Scientist: The site on this Knr4/Smi1-like domain-containing protein mixes acidic side chains with an arginine, tyrosines and a loop of very small residues. How does a helical minibinder suit a surface that is both charged and partly nonpolar?

The target sequence is: MPLDWTAWEIEPGSAVNEQLIAQVQQRLGLEFPSLYLELVQYAAAATPGIGTFPYGNDYTCISEFFEFGLSNQPWSLLWYASPGRVPGLAAGCLPIARDAGGLLICLDFNSPGVAVEIFDPDSASRYPVAADFKAFVELWQP

The starting binder is: SRLEDLQRRLRVASGYFRYFSRLYRAYRRRGDPRAPRAGAIVDNIRRRMERLVRDIEKVREALQ

In silico complex, binder last:
Amino acid sequence: MPLDWTAWEIEPGSAVNEQLIAQVQQRLGLEFPSLYLELVQYAAAATPGIGTFPYGNDYTCISEFFEFGLSNQPWSLLWYASPGRVPGLAAGCLPIARDAGGLLICLDFNSPGVAVEIFDPDSASRYPVAADFKAFVELWQP
Amino acid sequence: SRLEDLQRRLRVASGYFRYFSRLYRAYRRRGDPRAPRAGAIVDNIRRRMERLVRDIEKVREALQ
Repeated sequence: MPLDWTAWEIEPGSAVNEQLIAQVQQRLGLEFPSLYLELVQYAAAATPGIGTFPYGNDYTCISEFFEFGLSNQPWSLLWYASPGRVPGLAAGCLPIARDAGGLLICLDFNSPGVAVEIFDPDSASRYPVAADFKAFVELWQP
Repeated sequence: SRLEDLQRRLRVASGYFRYFSRLYRAYRRRGDPRAPRAGAIVDNIRRRMERLVRDIEKVREALQ
């Protein structure tokens, strides 16, 4: 059964369908976690009202998810998938969102379960957040 | 440009700093157990804003 995304104060707004998902996955050569795909079908560029989470010895919050789709703009998923766009980011790591301070929230496709981590584009530092996207959503708090 | 990106990130961080600062003060007033977490977020955002300001200054100096 799908999650109730209103529990995290996410406004609906998506034209993302299975055909678009297939096109994006084919373009990137990636298979996204099913719960992330559920989210983007509900809201293509979510801005959760409840999205505070711990990382390392700190807390932050989600500012915005990048728009899922074929657009190539600085607010869109494909922009961050372009080789060399994010200096120091490992191949197989894909930014899907930004935190309040401008760090990148990434899916690590090299990891078991496709872990979630923060990437600091200025220092190339990596901070583990969650073992998979489901565990990441379970961290979200007011 | 890099300067424009840094400036955008600072504006966004400033908005969150103001929001969580208000939330922190409201939680403190009510004795809400979430106050320390809100304070930690405020401190984190403040540190990032300070770094952004320094980076903006460095980029501006490199452009002269």

Colleague: We can compare each mutant with the best design so far. Structures and outcomes alike are computed, and none comes from an assay.

Scientist: Take R37W with N44A, in the binder's second helix. R37 rests on target Y59 and Q141 and hydrogen-bonds to Q141 and the P142 backbone. N44 touches target D58 and hydrogen-bonds to Y55 and the Y59 backbone. Does the pair tighten or loosen the complex?

Colleague: It loosens the modelled complex greatly, leaving no reliable placement for the binder. Losing hydrogen bonds at two positions may explain that, but neither substitution can be blamed alone.

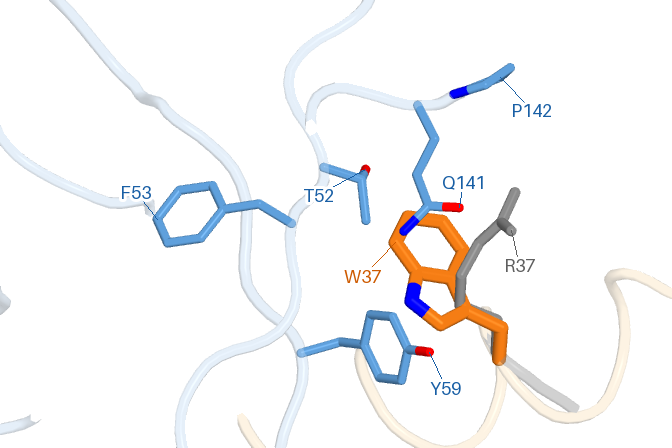
R37W overlaid on the earlier design's pose near target Y59, Q141 and P142, with the old side chain gray, the new one orange and target residues blue. These views use one predicted model apiece and draw its polar contacts as dashes; the text follows the consensus of the predictions, so the two can differ.

Scientist: I41V shortens a second-helix side chain that lies against target T52 and Y59. Is that bad news for binding?

Colleague: No, the prediction is good news, and V41 is carried forward. It keeps target Y59, while binder R37 now reaches target T52 and binder A40 meets Y59. Removing one carbon may let the helix settle closer.

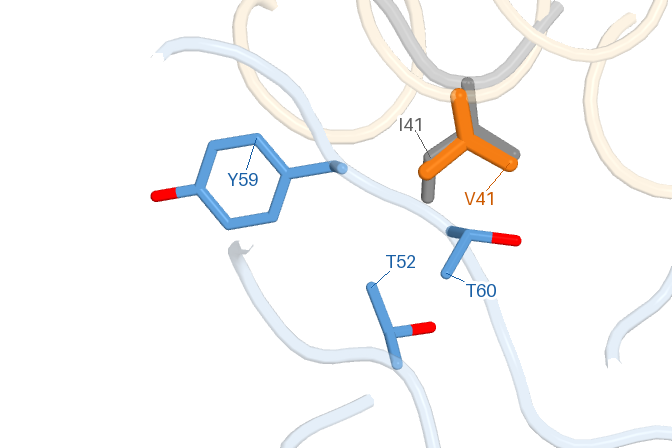
I41V beside target T52, Y59 and T60.

Scientist: In the first helix, R8 sits near another positive charge, target R98. Before I order R8D, does it hurt binding?

Colleague: No, it is predicted to help, and it is kept. D8 forms a salt bridge with target R98, probably turning repulsion into attraction.

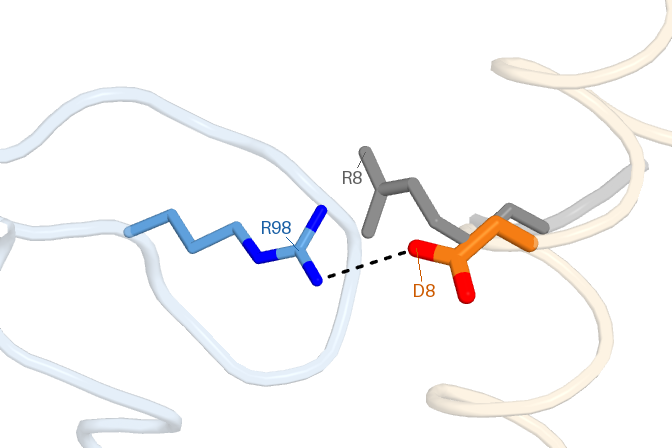
R8D beside target R98.

Scientist: Now R37I with D55N. R37 contacts target T52, Y59, Q141 and P142, while D55, farther along the second helix, faces the similarly negative target D122. Tighter or looser?

Colleague: Tighter in the model, and both join the best design so far. I37 rests on target Y59, and N55 hydrogen-bonds to target D122, which binder R51 now leans on too. Target R98 loses its bridge to binder D8 and lies against binder R9 instead. Relief of repulsion at D122 is a plausible reason, though the two substitutions aren't separated.

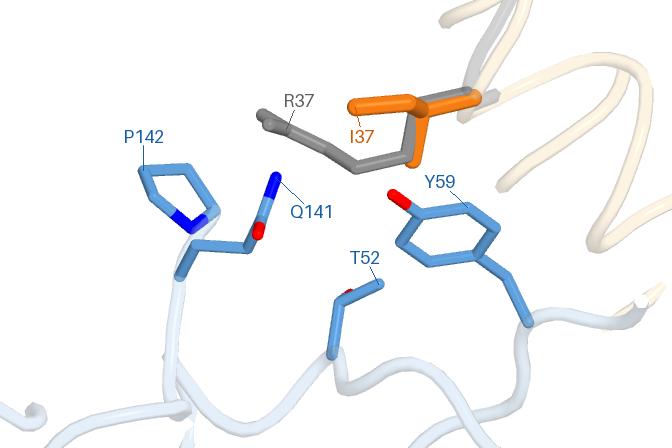
R37I beside target T52, Y59, Q141 and P142.

Scientist: F20L replaces a first-helix ring that lies on target C61. Is that bad news?

Colleague: Yes, predicted binding weakens, so F20 stays. L20 only grazes target C61, and some charged contacts rearrange elsewhere. Leucine probably lacks the reach and broad face needed to cover that cysteine.

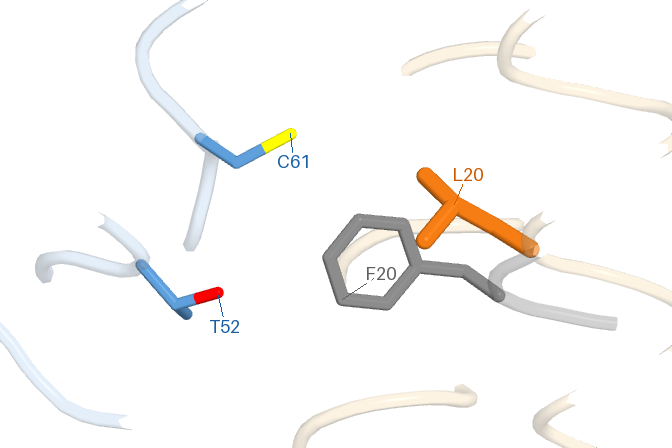
F20L beside target T52 and C61.

Scientist: I37 touches target Y59, and N55 hydrogen-bonds to target D122. Would I37L with N55K hurt?

Colleague: Yes, computed binding suffers badly. Yet L37 touches target Y59 and Q141, and K55 forms a salt bridge with target D122. Binder A40 loses its contact with Y59, but other contacts appear, so the structure doesn't readily explain such a drop.

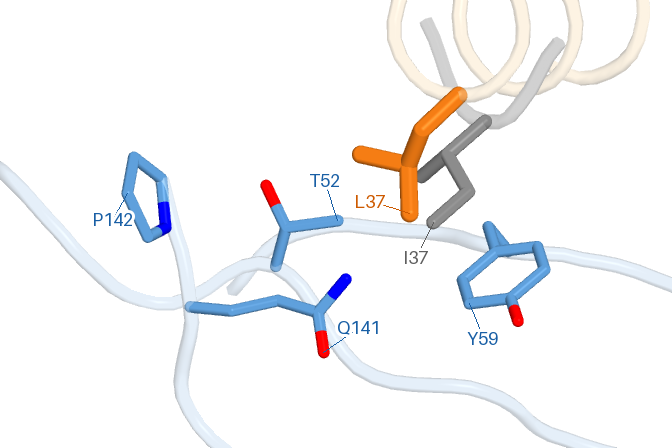
I37L beside target T52, Y59, Q141 and P142.

Scientist: R51E reverses a second-helix charge that pairs with target D120 and D122. Does it tighten or loosen the complex?

Colleague: Neither; modelled binding is about the same, and R51 stays. E51 has no lasting partner, while binder D8 pairs with target R98 and binder R9 with target D122. Those bridges may offset the loss.

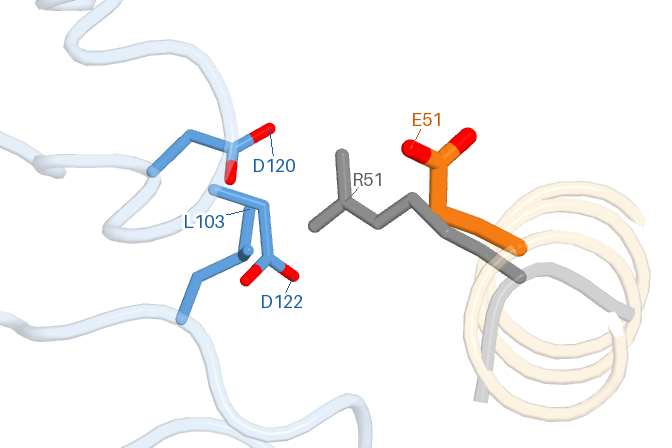
R51E beside target L103, D120 and D122.

Scientist: Consider A13V with A40W. A13, in the first helix, just brushes target A100, and A40, in the second, sits against target Y59. Is enlarging them bad news?

Colleague: Yes, very bad in the prediction, which finds no dependable binding arrangement. Either larger side chain could crowd its helix away from the target.

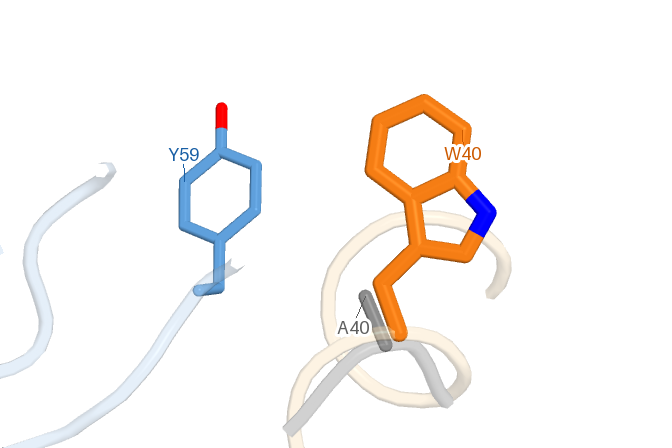
A40W overlaid on the earlier design's pose beside target Y59.

Scientist: In the second helix, R48 hydrogen-bonds to target Y55 and lies against G101 and L103, while L52 skims target G101. Before R48E with L52H goes on the order sheet, does it hurt?

Colleague: Yes, predicted binding suffers severely, and the binder's position becomes uncertain. Glutamate may be repelled by nearby target acids such as D99, although the more polar histidine could contribute.

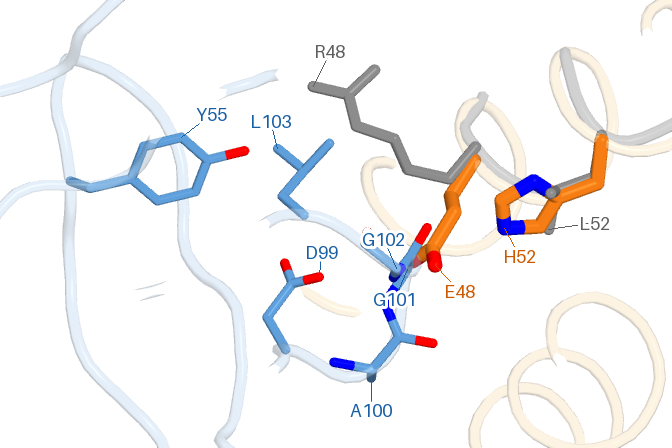
R48E and L52H overlaid on the earlier design's pose near target Y55, D99, G101 and L103.

Scientist: R47N removes the second helix's salt bridge to target D58. Does the complex tighten or loosen?

Colleague: Neither, by the model, so R47 stays. N47 makes no persistent target contact, suggesting that the bridge adds little. That is common when water competes for both charges.

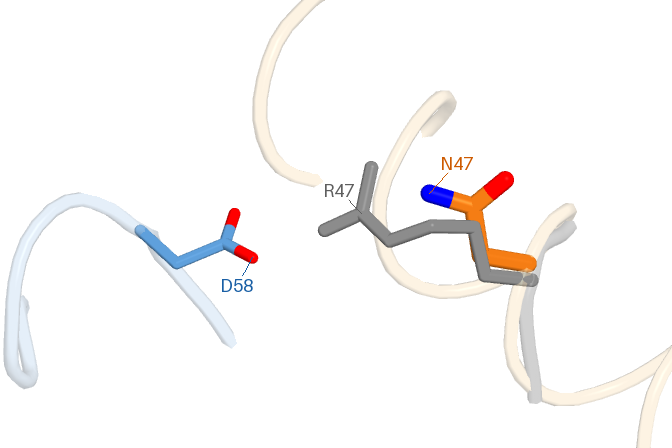
R47N beside target D58.

Scientist: I37V trims a side chain resting on target Y59. Is it bad news?

Colleague: Neither good nor bad in the prediction, and I37 stays. V37 still reaches target Y59, so the extra carbon seems dispensable.

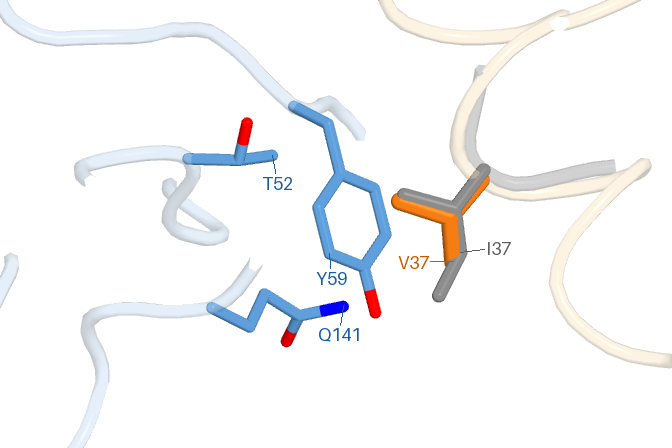
I37V beside target T52, Y59 and Q141.

Scientist: I45, in the second helix, sits against target A100. Does I45F hurt binding?

Colleague: Yes, expected binding falls sharply. F45 still touches target A100, but contacts shift elsewhere: binder V12 meets A100, binder R48 pairs with target D99, and binder R9 leaves target R98. The ring may be too bulky to sit on this loop without displacing its neighbours.

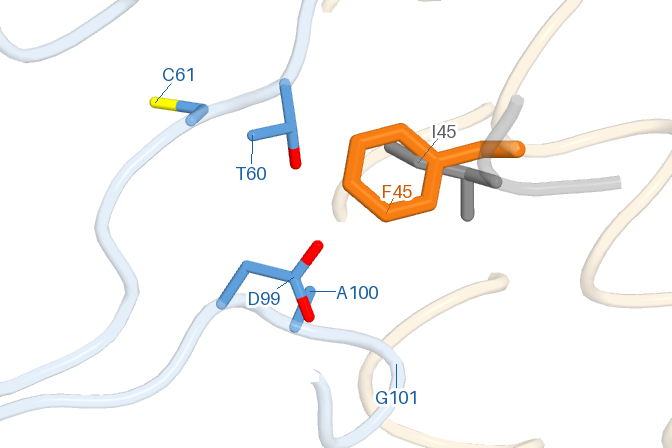
I45F beside target T60, C61, D99, A100 and G101.

Scientist: Suppose I37V and R51E come together, altering the contact with target Y59 and the bridges to target D120 and D122. Tighter or looser?

Colleague: Neither; the computed strength hardly changes, and the pair isn't kept. V37 holds target Y59, while E51 lies near the like charge of target D120. Bridges from binder D8 and R9 to target R98 and D122, respectively, may again compensate.

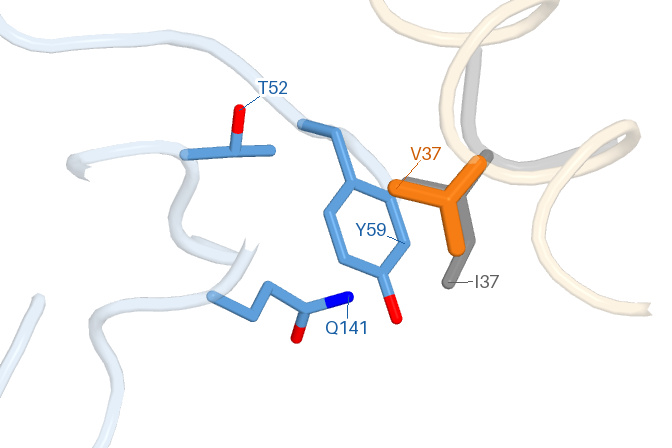
I37V near target T52, Y59 and Q141.

Scientist: A13 lightly touches target A100, and I45 rests against it. Is A13S with I45V bad news?

Colleague: No, it is predicted to be neither good nor bad, so A13 and I45 remain. S13 hydrogen-bonds to the target A100 backbone, V45 only brushes that residue, and binder V41 gains target T60. The gains and the loss may cancel.

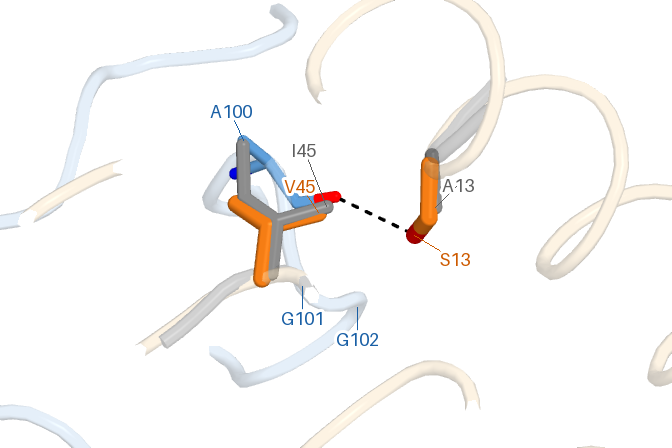
A13S and I45V beside target A100, G101 and G102.

Scientist: I37 contacts target Y59, and R48 contacts target Y55, G101 and L103. If I order I37N with R48Q, does binding suffer?

Colleague: No, the mutant is essentially neutral in the model and isn't carried forward. N37 still lies on target Y59. Q48 keeps target L103 and hydrogen-bonds to target D99, amid some reshuffled salt bridges. Glutamine's length and polarity may substitute for arginine's, so positive charge seems optional here.

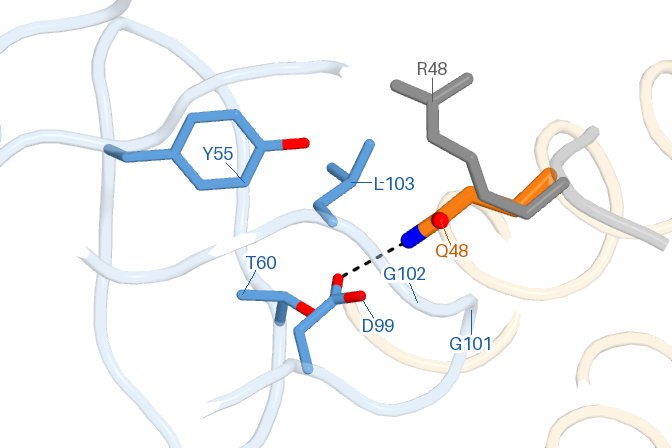
R48Q beside target Y55, D99, G101 and L103.

Scientist: Y16, in the first helix, spans target C61, S63 and A100, and R47 pairs with target D58. Does Y16L with R47K tighten or loosen the complex?

Colleague: It loosens the predicted complex drastically, with no trustworthy docking. Since R47N is tolerated and lysine keeps the charge, losing the broad tyrosine ring is the likelier cause, though Y16L isn't tested alone.

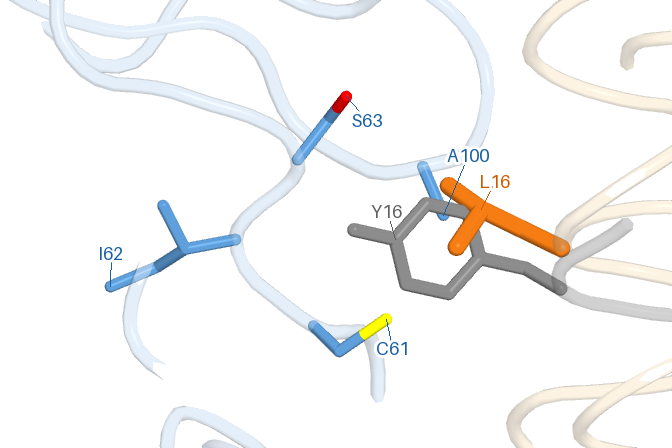
Y16L overlaid on the earlier design's pose near target C61, I62, S63 and A100.

Scientist: R9, in the first helix, lies against target R98 despite their like charges, and I37 touches target Y59. Is R9Q with I37Y bad news?

Colleague: Yes, very bad for computed binding. Q9 only skims target R98 and the A100 to G102 loop, whereas Y37 contacts target T52, Y59 and Q141, with a hydrogen bond to Q141. Lost packing at binder position 9 or excess bulk at 37 could be responsible; the contacts don't settle it.

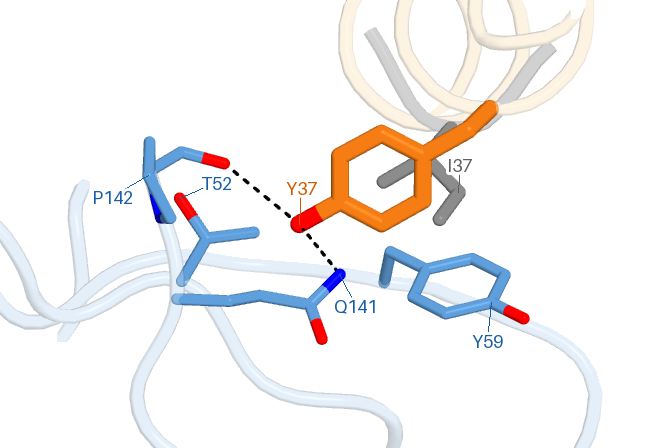
I37Y beside target T52, Y59, Q141 and P142.

Scientist: N44 hydrogen-bonds to target Y55 and the Y59 backbone. Would N44E hurt?

Colleague: Yes, modelled binding suffers greatly. E44 keeps a bond to target Y55 but loses the backbone bond and sits near the negative target D58. Asparagine can both donate and accept hydrogen bonds, whereas charged glutamate only accepts, so the lost bond and the repulsion probably both matter.

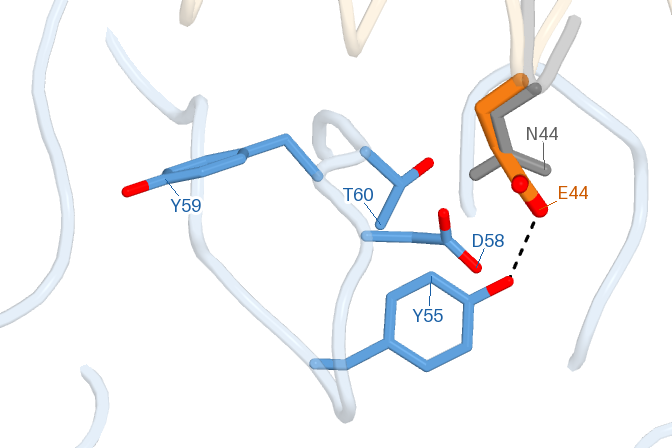
N44E beside target Y55, D58, Y59 and T60.

Scientist: A13 grazes target A100, and R34, in the second helix, scarcely reaches target P142. Does A13K with R34K tighten or loosen the complex?

Colleague: The model has it much looser, with no reliable bound arrangement. R34K is a mild change at the edge, so I suspect that lysine lacks room at binder position 13, but the pair can't establish that.

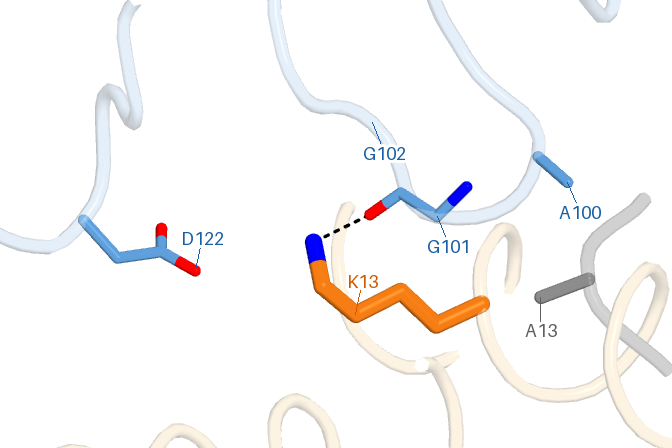
A13K overlaid on the earlier design's pose near target A100, G101, G102 and D122.

Scientist: Which design ranks highest overall?

Colleague: The one carrying R8D, R37I, I41V and D55N, which is predicted to bind far better than the start, with a confidently modelled interface.

Its sequence is: SRLEDLQDRLRVASGYFRYFSRLYRAYRRRGDPRAPIAGAVVDNIRRRMERLVRNIEKVREALQ

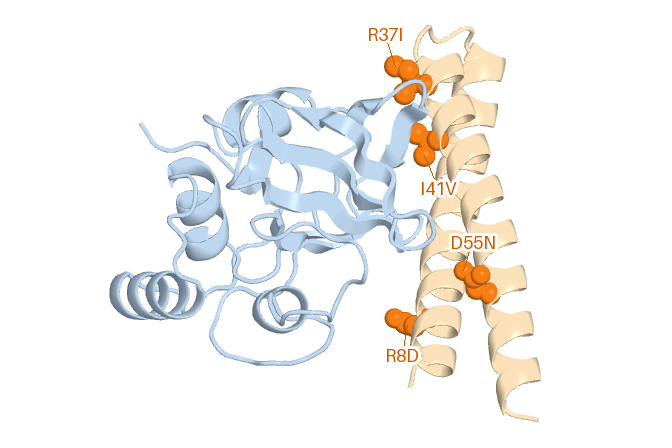
The whole final complex, with the target pale blue, the binder pale orange and the side chains that differ from the start as orange spheres.

Scientist: What does this target want from a binder?

Colleague: The predictions favor aromatic rings at binder positions 16 and 20 over target C61, with direct evidence for F20. They favor asparagine at 44, bonding to target Y55 and the Y59 backbone, and a medium aliphatic side chain at 45 against target A100. Around target Y59 they prefer compact binder residues: valine at 41, isoleucine or valine at 37, and probably alanine at 40. Binder position 13 appears to need something small, while 48 accepts arginine or, in one paired mutant, glutamine.

They also favor aspartate at binder position 8, though its bridge to target R98 comes and goes, and probably a neutral amide at 55. The salt bridges from binder positions 47 and 51 can each be lost at little predicted cost. The predictions argue against glutamate at 44 and phenylalanine at 45 and, less certainly because the substitutions come in pairs, against an acid at 48 or bulky replacements at 13, 37 and 40.